# Mutating a minibinder against a colicin-like immunity protein

The surface that the binder covers is made of helices and neighbouring loops, with acidic, basic and nonpolar side chains lying close together. It belongs to the self-protective colicin-like immunity protein from Alphaproteobacteria, and the sequence used here may be one domain of it.

Target sequence: MRMISEIEQLVERFVSGTDMSIESANEIEVALDDRFPDDDYVQQTVEMLAMYRPEGGEFLFDTGAMRQRLIETMKHLQKTA

Starting minibinder, 67 residues: QLNYSNLAGFPIEAIVVILYDFAFKGFEASDETIRSAERALKNREGNHAQLAKSFLRRVKRKAARRQ

Computed backbone of the complex, before any changes:
């Protein structure tokens, strides 16, 4: 299980554009799923990360959509901490 | 636990729906179903295939935790 500070670092790398790879998204997905299994808002983010591709596409989330969702997810976690 | 032994015989759109159900709707996929999905997706391309592969990754993670 990753610490919340480690999750924040992973998300910051993604949101800043430093690492927006599918591999990065999968790492965030697993960490959020493991740490917040009972948080419905986070679980929706986990589902979106499973449907993320940098180039987007039909039924997929692109970098812009995923970045926005992750920013809101971190705000959500700060409010519920 | 549902069992699908030959997912390669399904259209890709059906595979997406089946794997979404296993990934997010609480259905447990058997080991046979997981192997069948891996075979079915090995050589498939496009957005539906990418989506199915992402759902399969989650299905495999959930199955590993049940061991």
């Amino acid at each position: 299980m990753r610490m919340i500070s480690e999750i924040e670092q992973l998300v910051e790398r993604f949101v800043s554009g430093t690492d927006m790879s599918i591999e990065s998204a999968n790492e965030i997905e697993v960490a959020l799923d493991d740490r917040f299994p009972d948080d419905d808002y986070v679980q929706q983010t986990v589902e979106m990360l499973a449907m993320y591709r940098p180039e987007g596409g039909e039924f997929l989330f692109d970098t812009g959509a995923m970045r926005q969702r992750l920013i809101e997810t971190m705000k959500h976690l700060q409010k519920t901490a | 636990q549902l069992n699908y032994s030959n997912l390669a015989g399904f259209p890709i759109e059906a595979i997406v729906v089946i794997l979404y159900d296993f990934a997010f709707k609480g259905f447990e996929a058997s080991d046979e179903t997981i192997r069948s999905a891996e075979r079915a997706l090995k050589n498939r391309e496009g957005n539906h295939a990418q989506l199915a592969k992402s759902f399969l990754r989650r299905v495999k993670r959930k199955a590993a935790r049940r061991q």

Every structure here is predicted, and every binding outcome is computed from those structures rather than measured. Each trial mutates the best design so far, called the reference. The first reference is the starting design, which cannot be placed reliably on the target.

## Trial 1: F24W, H48R and F55L

Binder F24 in helix 1 becomes tryptophan, while H48 and F55 in helix 3 become arginine and leucine. Their original contacts are unknown. The binder with these mutations is predicted to underperform the reference. Its placement is also uncertain, so contacts cannot explain the loss, and the set is dropped.

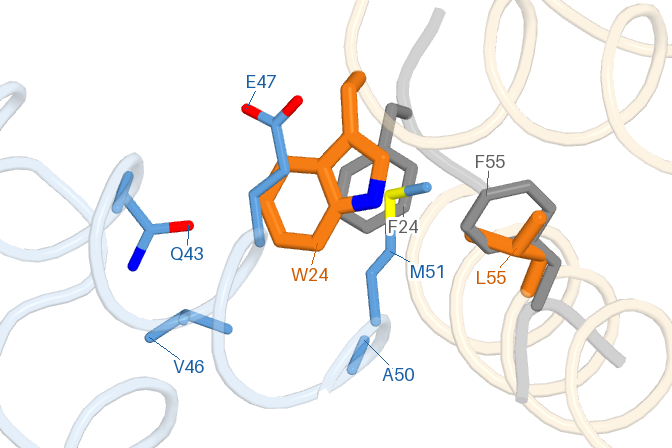
F24W and F55L near target V46, E47, A50 and M51, with old side chains in gray, new ones in orange and target residues in blue. Each close-up shows one of several predicted models, with close polar atoms joined by dashes; some don't hold up in repeat predictions, and the text doesn't count them.

## Trial 2: N47K

Binder N47 in helix 3, with no assignable contacts, becomes a longer, positively charged lysine. Predicted affinity diminishes versus the reference. The variant has no dependable binding mode from which to read a cause, and N47 stays.

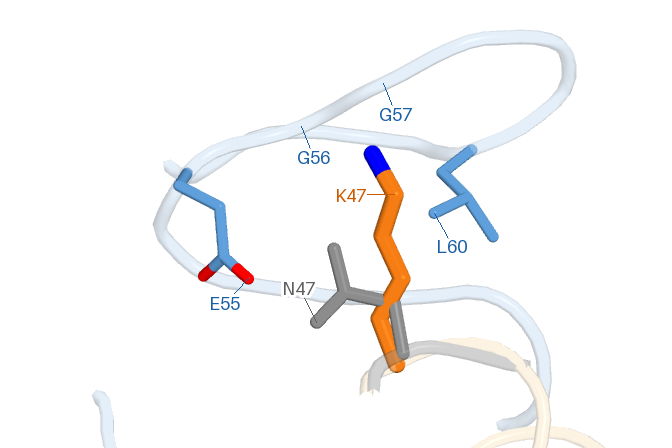
N47K near target E55, G56, G57 and L60, with the old binder laid onto the new pose.

## Trial 3: F55W

Binder F55, whose partners are still unknown, takes the larger ring system of tryptophan. As a variant of the reference, F55W is a weaker binder in the prediction. The complex remains too uncertain to say why, and the starting design is kept.

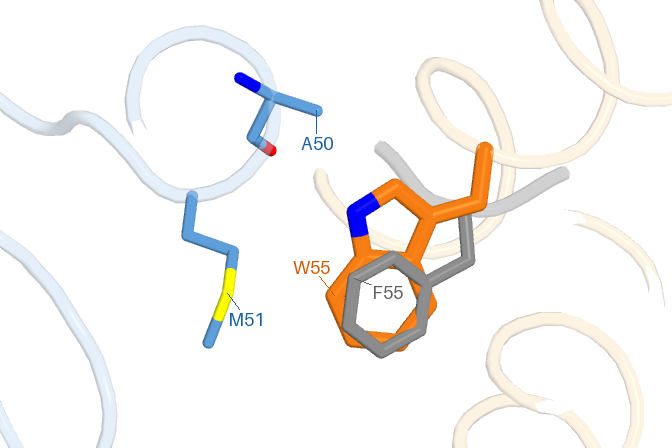
F55W beside target A50 and M51.

## Trial 4: R61Y

Binder R61 in helix 3, also without known contacts, becomes tyrosine. Engineered into the reference, the mutation tightens predicted binding and is carried forward. The binder now adopts a defined position, with Y61 resting against target V30 and hydrogen bonding to target D34. A less polar side chain probably suits the valine better than a charged arginine does.

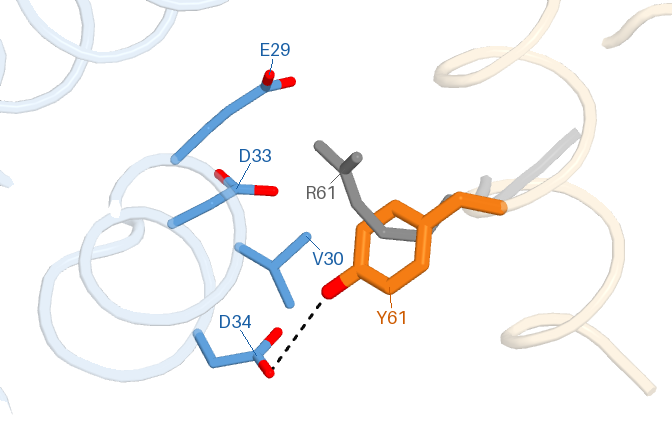
R61Y among target E29, V30, D33 and D34.

## Trial 5: S54T

Binder S54 in helix 3 hydrogen bonds to target R53 and to the backbone of target A50. Threonine keeps the hydroxyl and adds a methyl group. The S54T variant is modelled as a worse binder than the reference and is dropped. Its placement becomes uncertain, perhaps because a branched side chain fits poorly so near the target backbone.

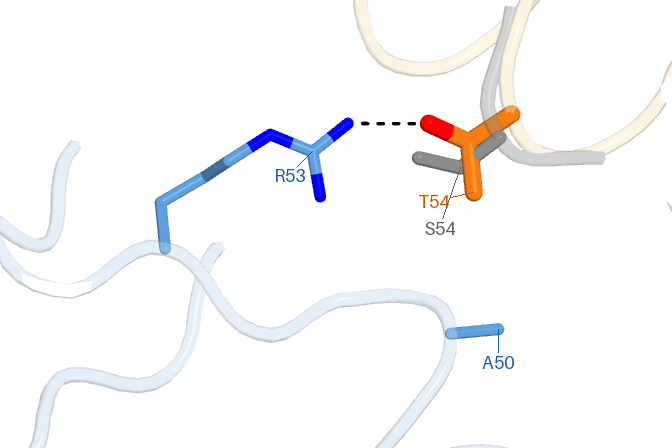
S54T beside target A50 and R53.

## Trial 6: Q50Y

Binder Q50 in helix 3, whose backbone hydrogen bonds to target R53, becomes tyrosine. The binder with Q50Y is predicted to outbind the reference by a wide margin, and replaces it.

The ring lies against target I22, R53 and L60, and the new residue hydrogen bonds to the backbone of target Y52. Target R53 also trades its hydrogen bond with binder S54 for one with binder N47. Tyrosine probably helps by covering nonpolar surface while satisfying a polar backbone group.

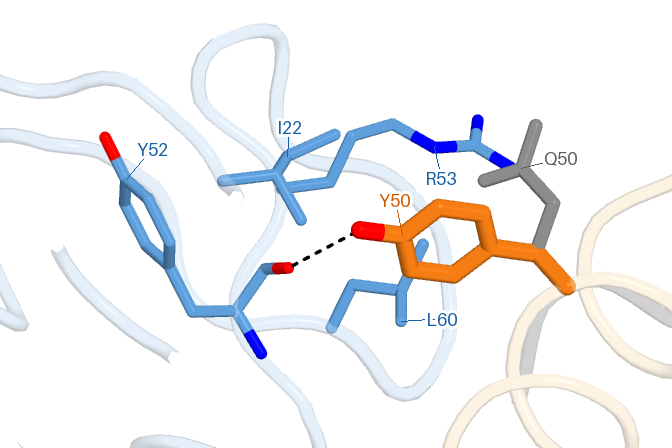
Q50Y among target I22, Y52, R53 and L60.

## Trial 7: N47D

Binder N47 now touches target L60 and hydrogen bonds to target R53 and the backbone of target E58. Aspartate gives it a negative charge at similar size. Computed affinity stays about level with the reference, so the mutation is not adopted in this trial.

Binder D47 forms a salt bridge with target R53, keeps the backbone bond and sits against target G57, E58 and L60. Repulsion from E58 may offset the salt bridge, as may the loss of a hydrogen bond between binder R57 and target N26.

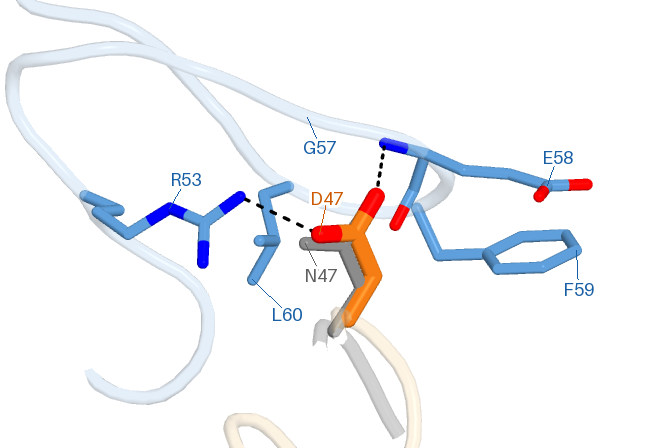
N47D beside target R53, G57, E58, F59 and L60.

## Trial 8: F10L, V17E and N47D

Binder F10 in a loop becomes leucine and V17 in helix 1 becomes glutamate; neither original residue touches the target steadily. Binder N47, which contacts target R53, E58 and L60, again becomes aspartate. This variant of the reference is a stronger predicted binder, and all three mutations are carried forward.

Binder D47 repeats its contacts from the previous trial, while L10 and E17 make no lasting ones. Since N47D alone changes little, the other mutations seem to contribute, possibly through the binder's own fold. The contacts do not show which matters.

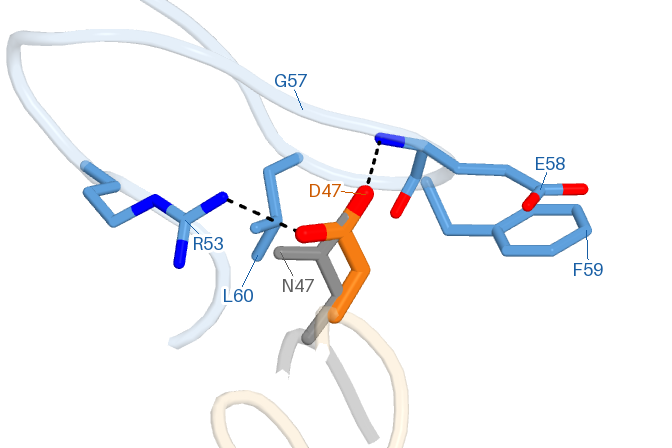
The N47D mutation of this set, with target R53, G57, E58, F59 and L60.

## Trial 9: L51F

Binder L51 in helix 3, nestled against target M51 and L60, becomes phenylalanine. The mutation greatly loosens predicted binding and is discarded. No reliable complex emerges, which suggests that a space suited to leucine cannot take a larger, rigid ring.

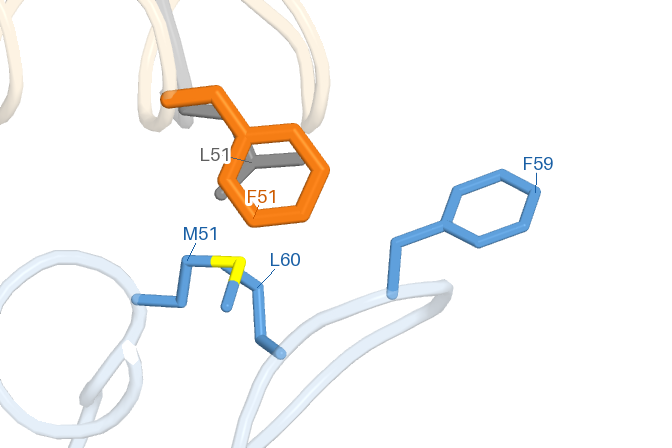
L51F near target M51, F59 and L60.

## Trial 10: R58T

Binder R58 in helix 3, which forms salt bridges with target E29 and D33, becomes threonine. The variant is expected to be a far worse binder than the reference, so R58 stays. The binder loses its defined position, plausibly because a short, neutral side chain cannot pair with those carboxylates.

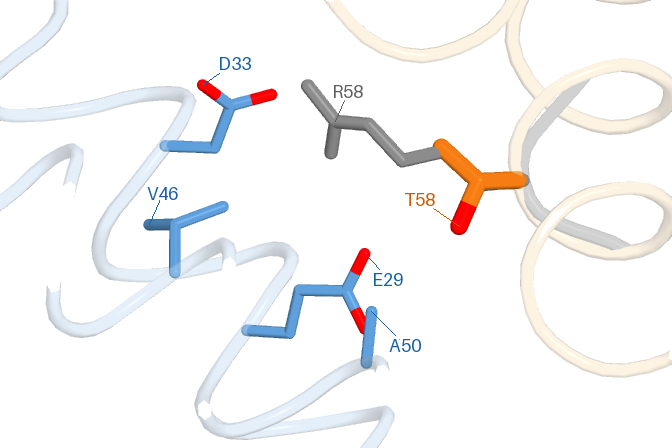
R58T laid onto the earlier design's pose, near target E29, D33, V46 and A50.

## Trial 11: F24G, R58K and Y61F

Binder F24, lying across target V46, E47 and A50, becomes glycine. Binder R58, paired with target E29 and D33, becomes lysine, and binder Y61, against target V30, becomes phenylalanine. This binder is predicted to underperform the reference severely and is dropped. It has no trustworthy placement. Losing the F24 ring or shortening the cation could each be costly, but the trial does not separate the mutations.

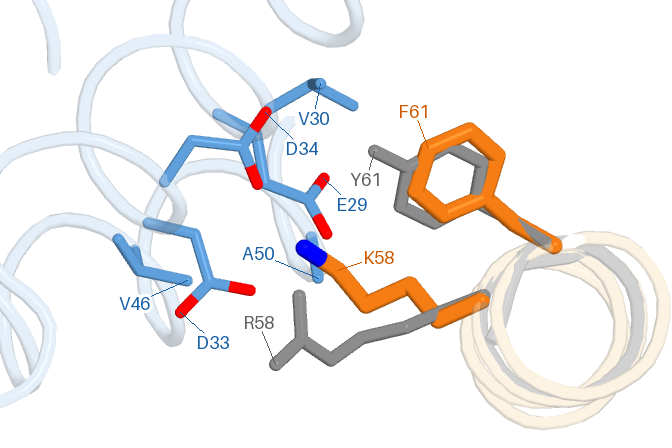
R58K and Y61F laid onto the earlier design's pose, near target E29, V30, D33 and D34.

## Trial 12: S54A

Binder S54, still hydrogen bonded to the backbone of target A50, loses its hydroxyl. Modelled affinity diminishes versus the reference, and serine stays. Binder A54 only grazes target A50, and binder F55 loses contact with that residue. Together with S54T, this suggests that the site prefers a hydroxyl with no extra bulk.

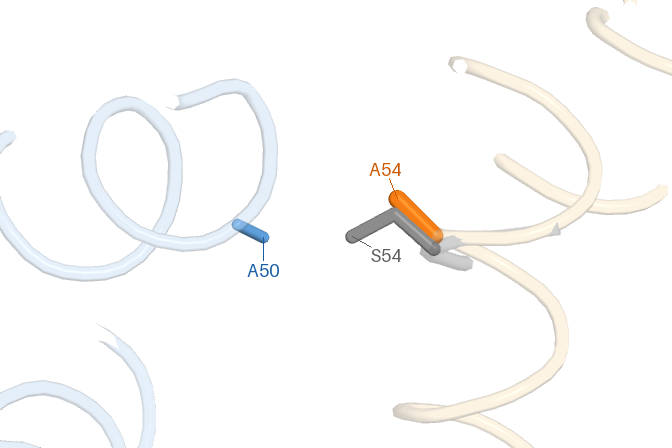
S54A beside target A50.

## Trial 13: Y20F

Binder Y20 in helix 1 hydrogen bonds to target E47 and leans on target E47 and M51. Phenylalanine removes only its hydroxyl. As a variant of the reference, Y20F is a much weaker predicted binder and is discarded.

Binder F20 still touches target E47, but without the hydrogen bond or the M51 contact. Elsewhere, binder D47 stops packing against target E58, binder L51 leaves target L60, and binder K62 loses a salt bridge with target D33. The hydroxyl may therefore help align the whole interface.

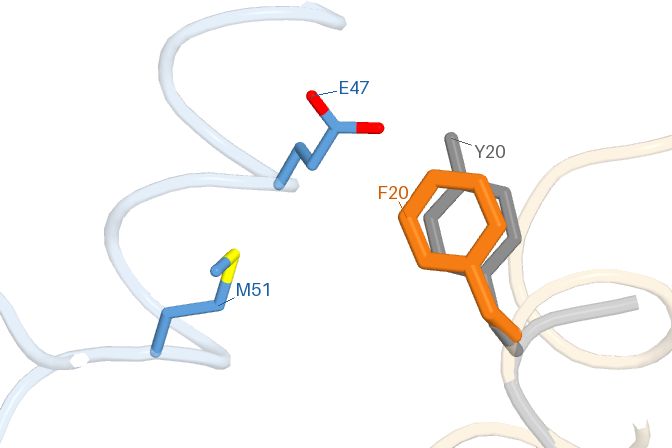
Y20F beside target E47 and M51.

## Trial 14: F24S

Binder F24, covering target V46, E47 and A50, becomes a small, polar serine. Engineered into the reference, the mutation sharply loosens computed binding and is not kept. Binder S24 scarcely reaches target E47, and binder Y20 slips off target M51. Binder R58 gains packing against target E29, which apparently cannot make up for the missing ring.

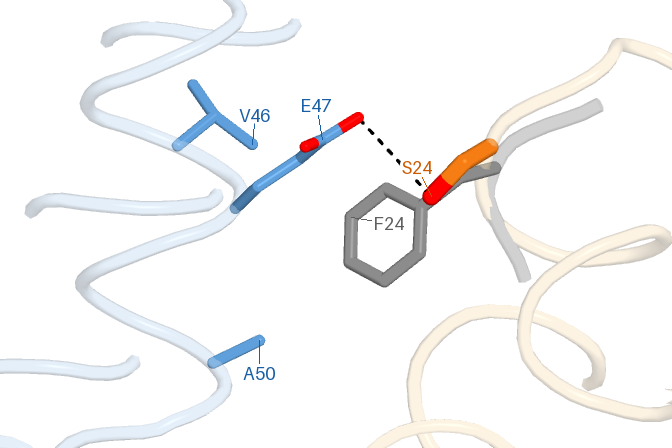
F24S near target V46, E47 and A50.

## Trial 15: Y61L

Binder Y61, which at this stage rests on target V30 without its earlier hydrogen bond, becomes leucine. The variant is predicted to be a better binder than the reference and is carried forward. Binder L61 only brushes V30, so contacts do not explain the gain. Leucine's preference for helices may steady helix 3.

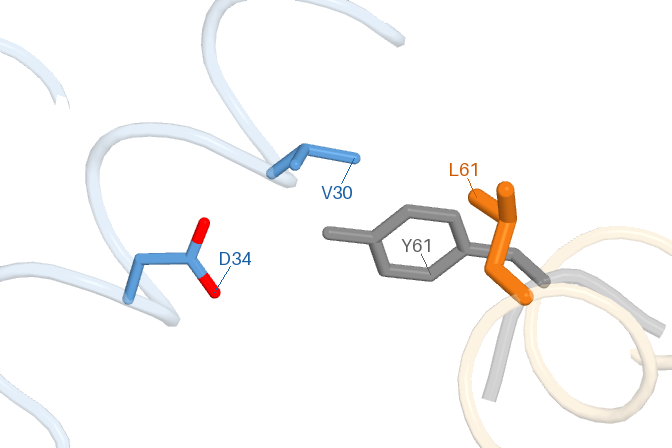
Y61L near target V30 and D34.

## Trial 16: F55Q

Binder F55, now seated against target A50 and M51, becomes glutamine. The binder with F55Q falls far short of the reference in the prediction and is dropped. Binder Q55 finds no stable partner, and binder Y20 loses target M51. A polar amide probably cannot sustain the nonpolar cluster around that methionine.

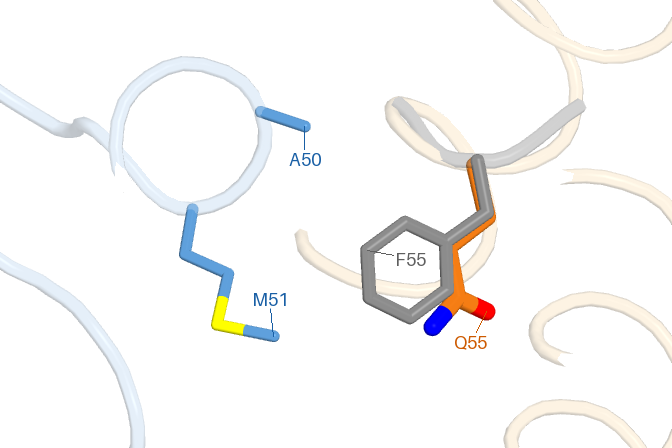
F55Q beside target A50 and M51.

## Trial 17: R58Q

Binder R58, still salt bridged to target E29 and D33, becomes glutamine. Predicted affinity drops steeply versus the reference, and arginine stays. The variant cannot be positioned with confidence. Glutamine is longer than threonine yet fares similarly, which points to a need for positive charge, perhaps along with arginine's reach.

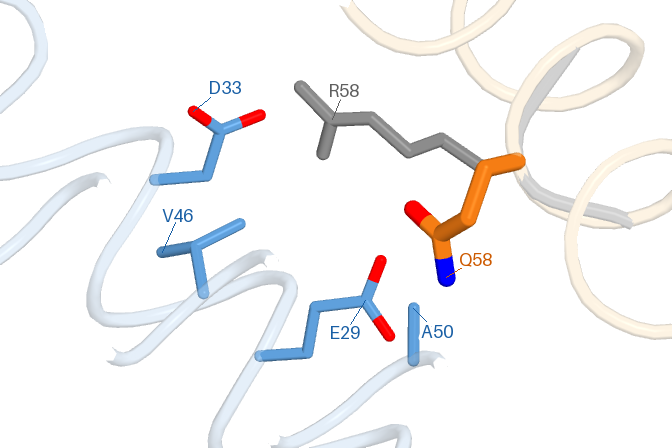
R58Q laid onto the earlier design's pose, near target E29, D33, V46 and A50.

## Trial 18: Y20F

Binder Y20, touching target M51 and hydrogen bonded to target E47, becomes phenylalanine in the reference that now carries L61. The variant is a much weaker binder in the model and is discarded. This time no settled binding mode appears, supporting the inference that the hydroxyl helps hold the binder in place.

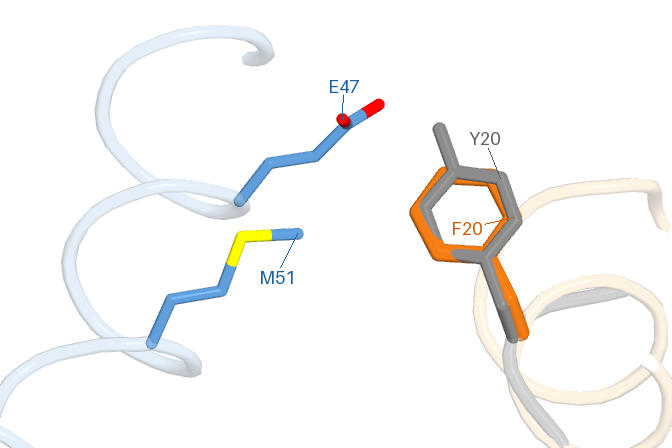
Y20F laid onto the earlier design's pose, beside target E47 and M51.

## The design with F10L, V17E, N47D, Q50Y and R61L

The best design overall is the reference from trial 15. It is predicted to bind far better than the starting design, and its interface is modelled with confidence.

Final sequence: QLNYSNLAGLPIEAIVEILYDFAFKGFEASDETIRSAERALKNREGDHAYLAKSFLRRVKLKAARRQ

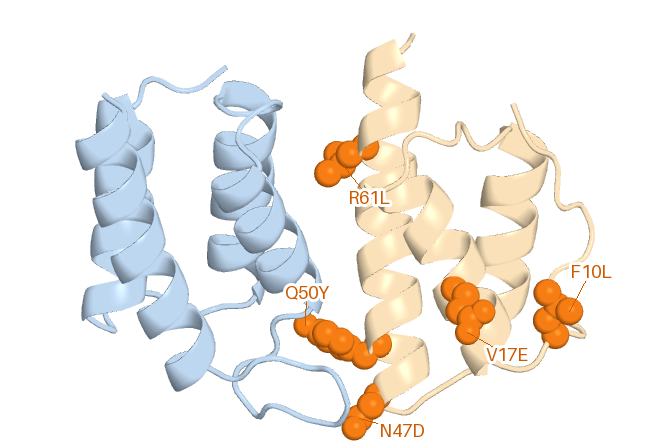
The final complex, with the target in pale blue, the binder in pale orange and side chains that differ from the start as orange spheres.

## What this target wants from a binder

The predictions favor a nonpolar centre over target A50 and M51, supplied by binder F24, L51 and F55 and the ring of Y20. They also favor well-placed hydroxyls: binder Y20 toward target E47, and a small serine at binder 54 toward the backbone of target A50.

At the target's loop, they favor tyrosine at binder 50, against target R53, L60 and the nearby helical I22. Binder 47 accepts asparagine or aspartate, and binder H48 rests on target F59, though it is never tested alone.

Along the target's acidic helix, they favor arginine at binder 58, facing target E29 and D33. Binder R57 and R65 add salt bridges with target E29 and D34 respectively, but are never varied. At binder 61, leucine is preferred to tyrosine, and tyrosine to arginine.

The changes that the predictions argue against are removing the hydroxyl at binder 20 or 54, adding bulk at 51 or 54, replacing the rings at 24 or 55 with smaller polar side chains, and neutralising 58.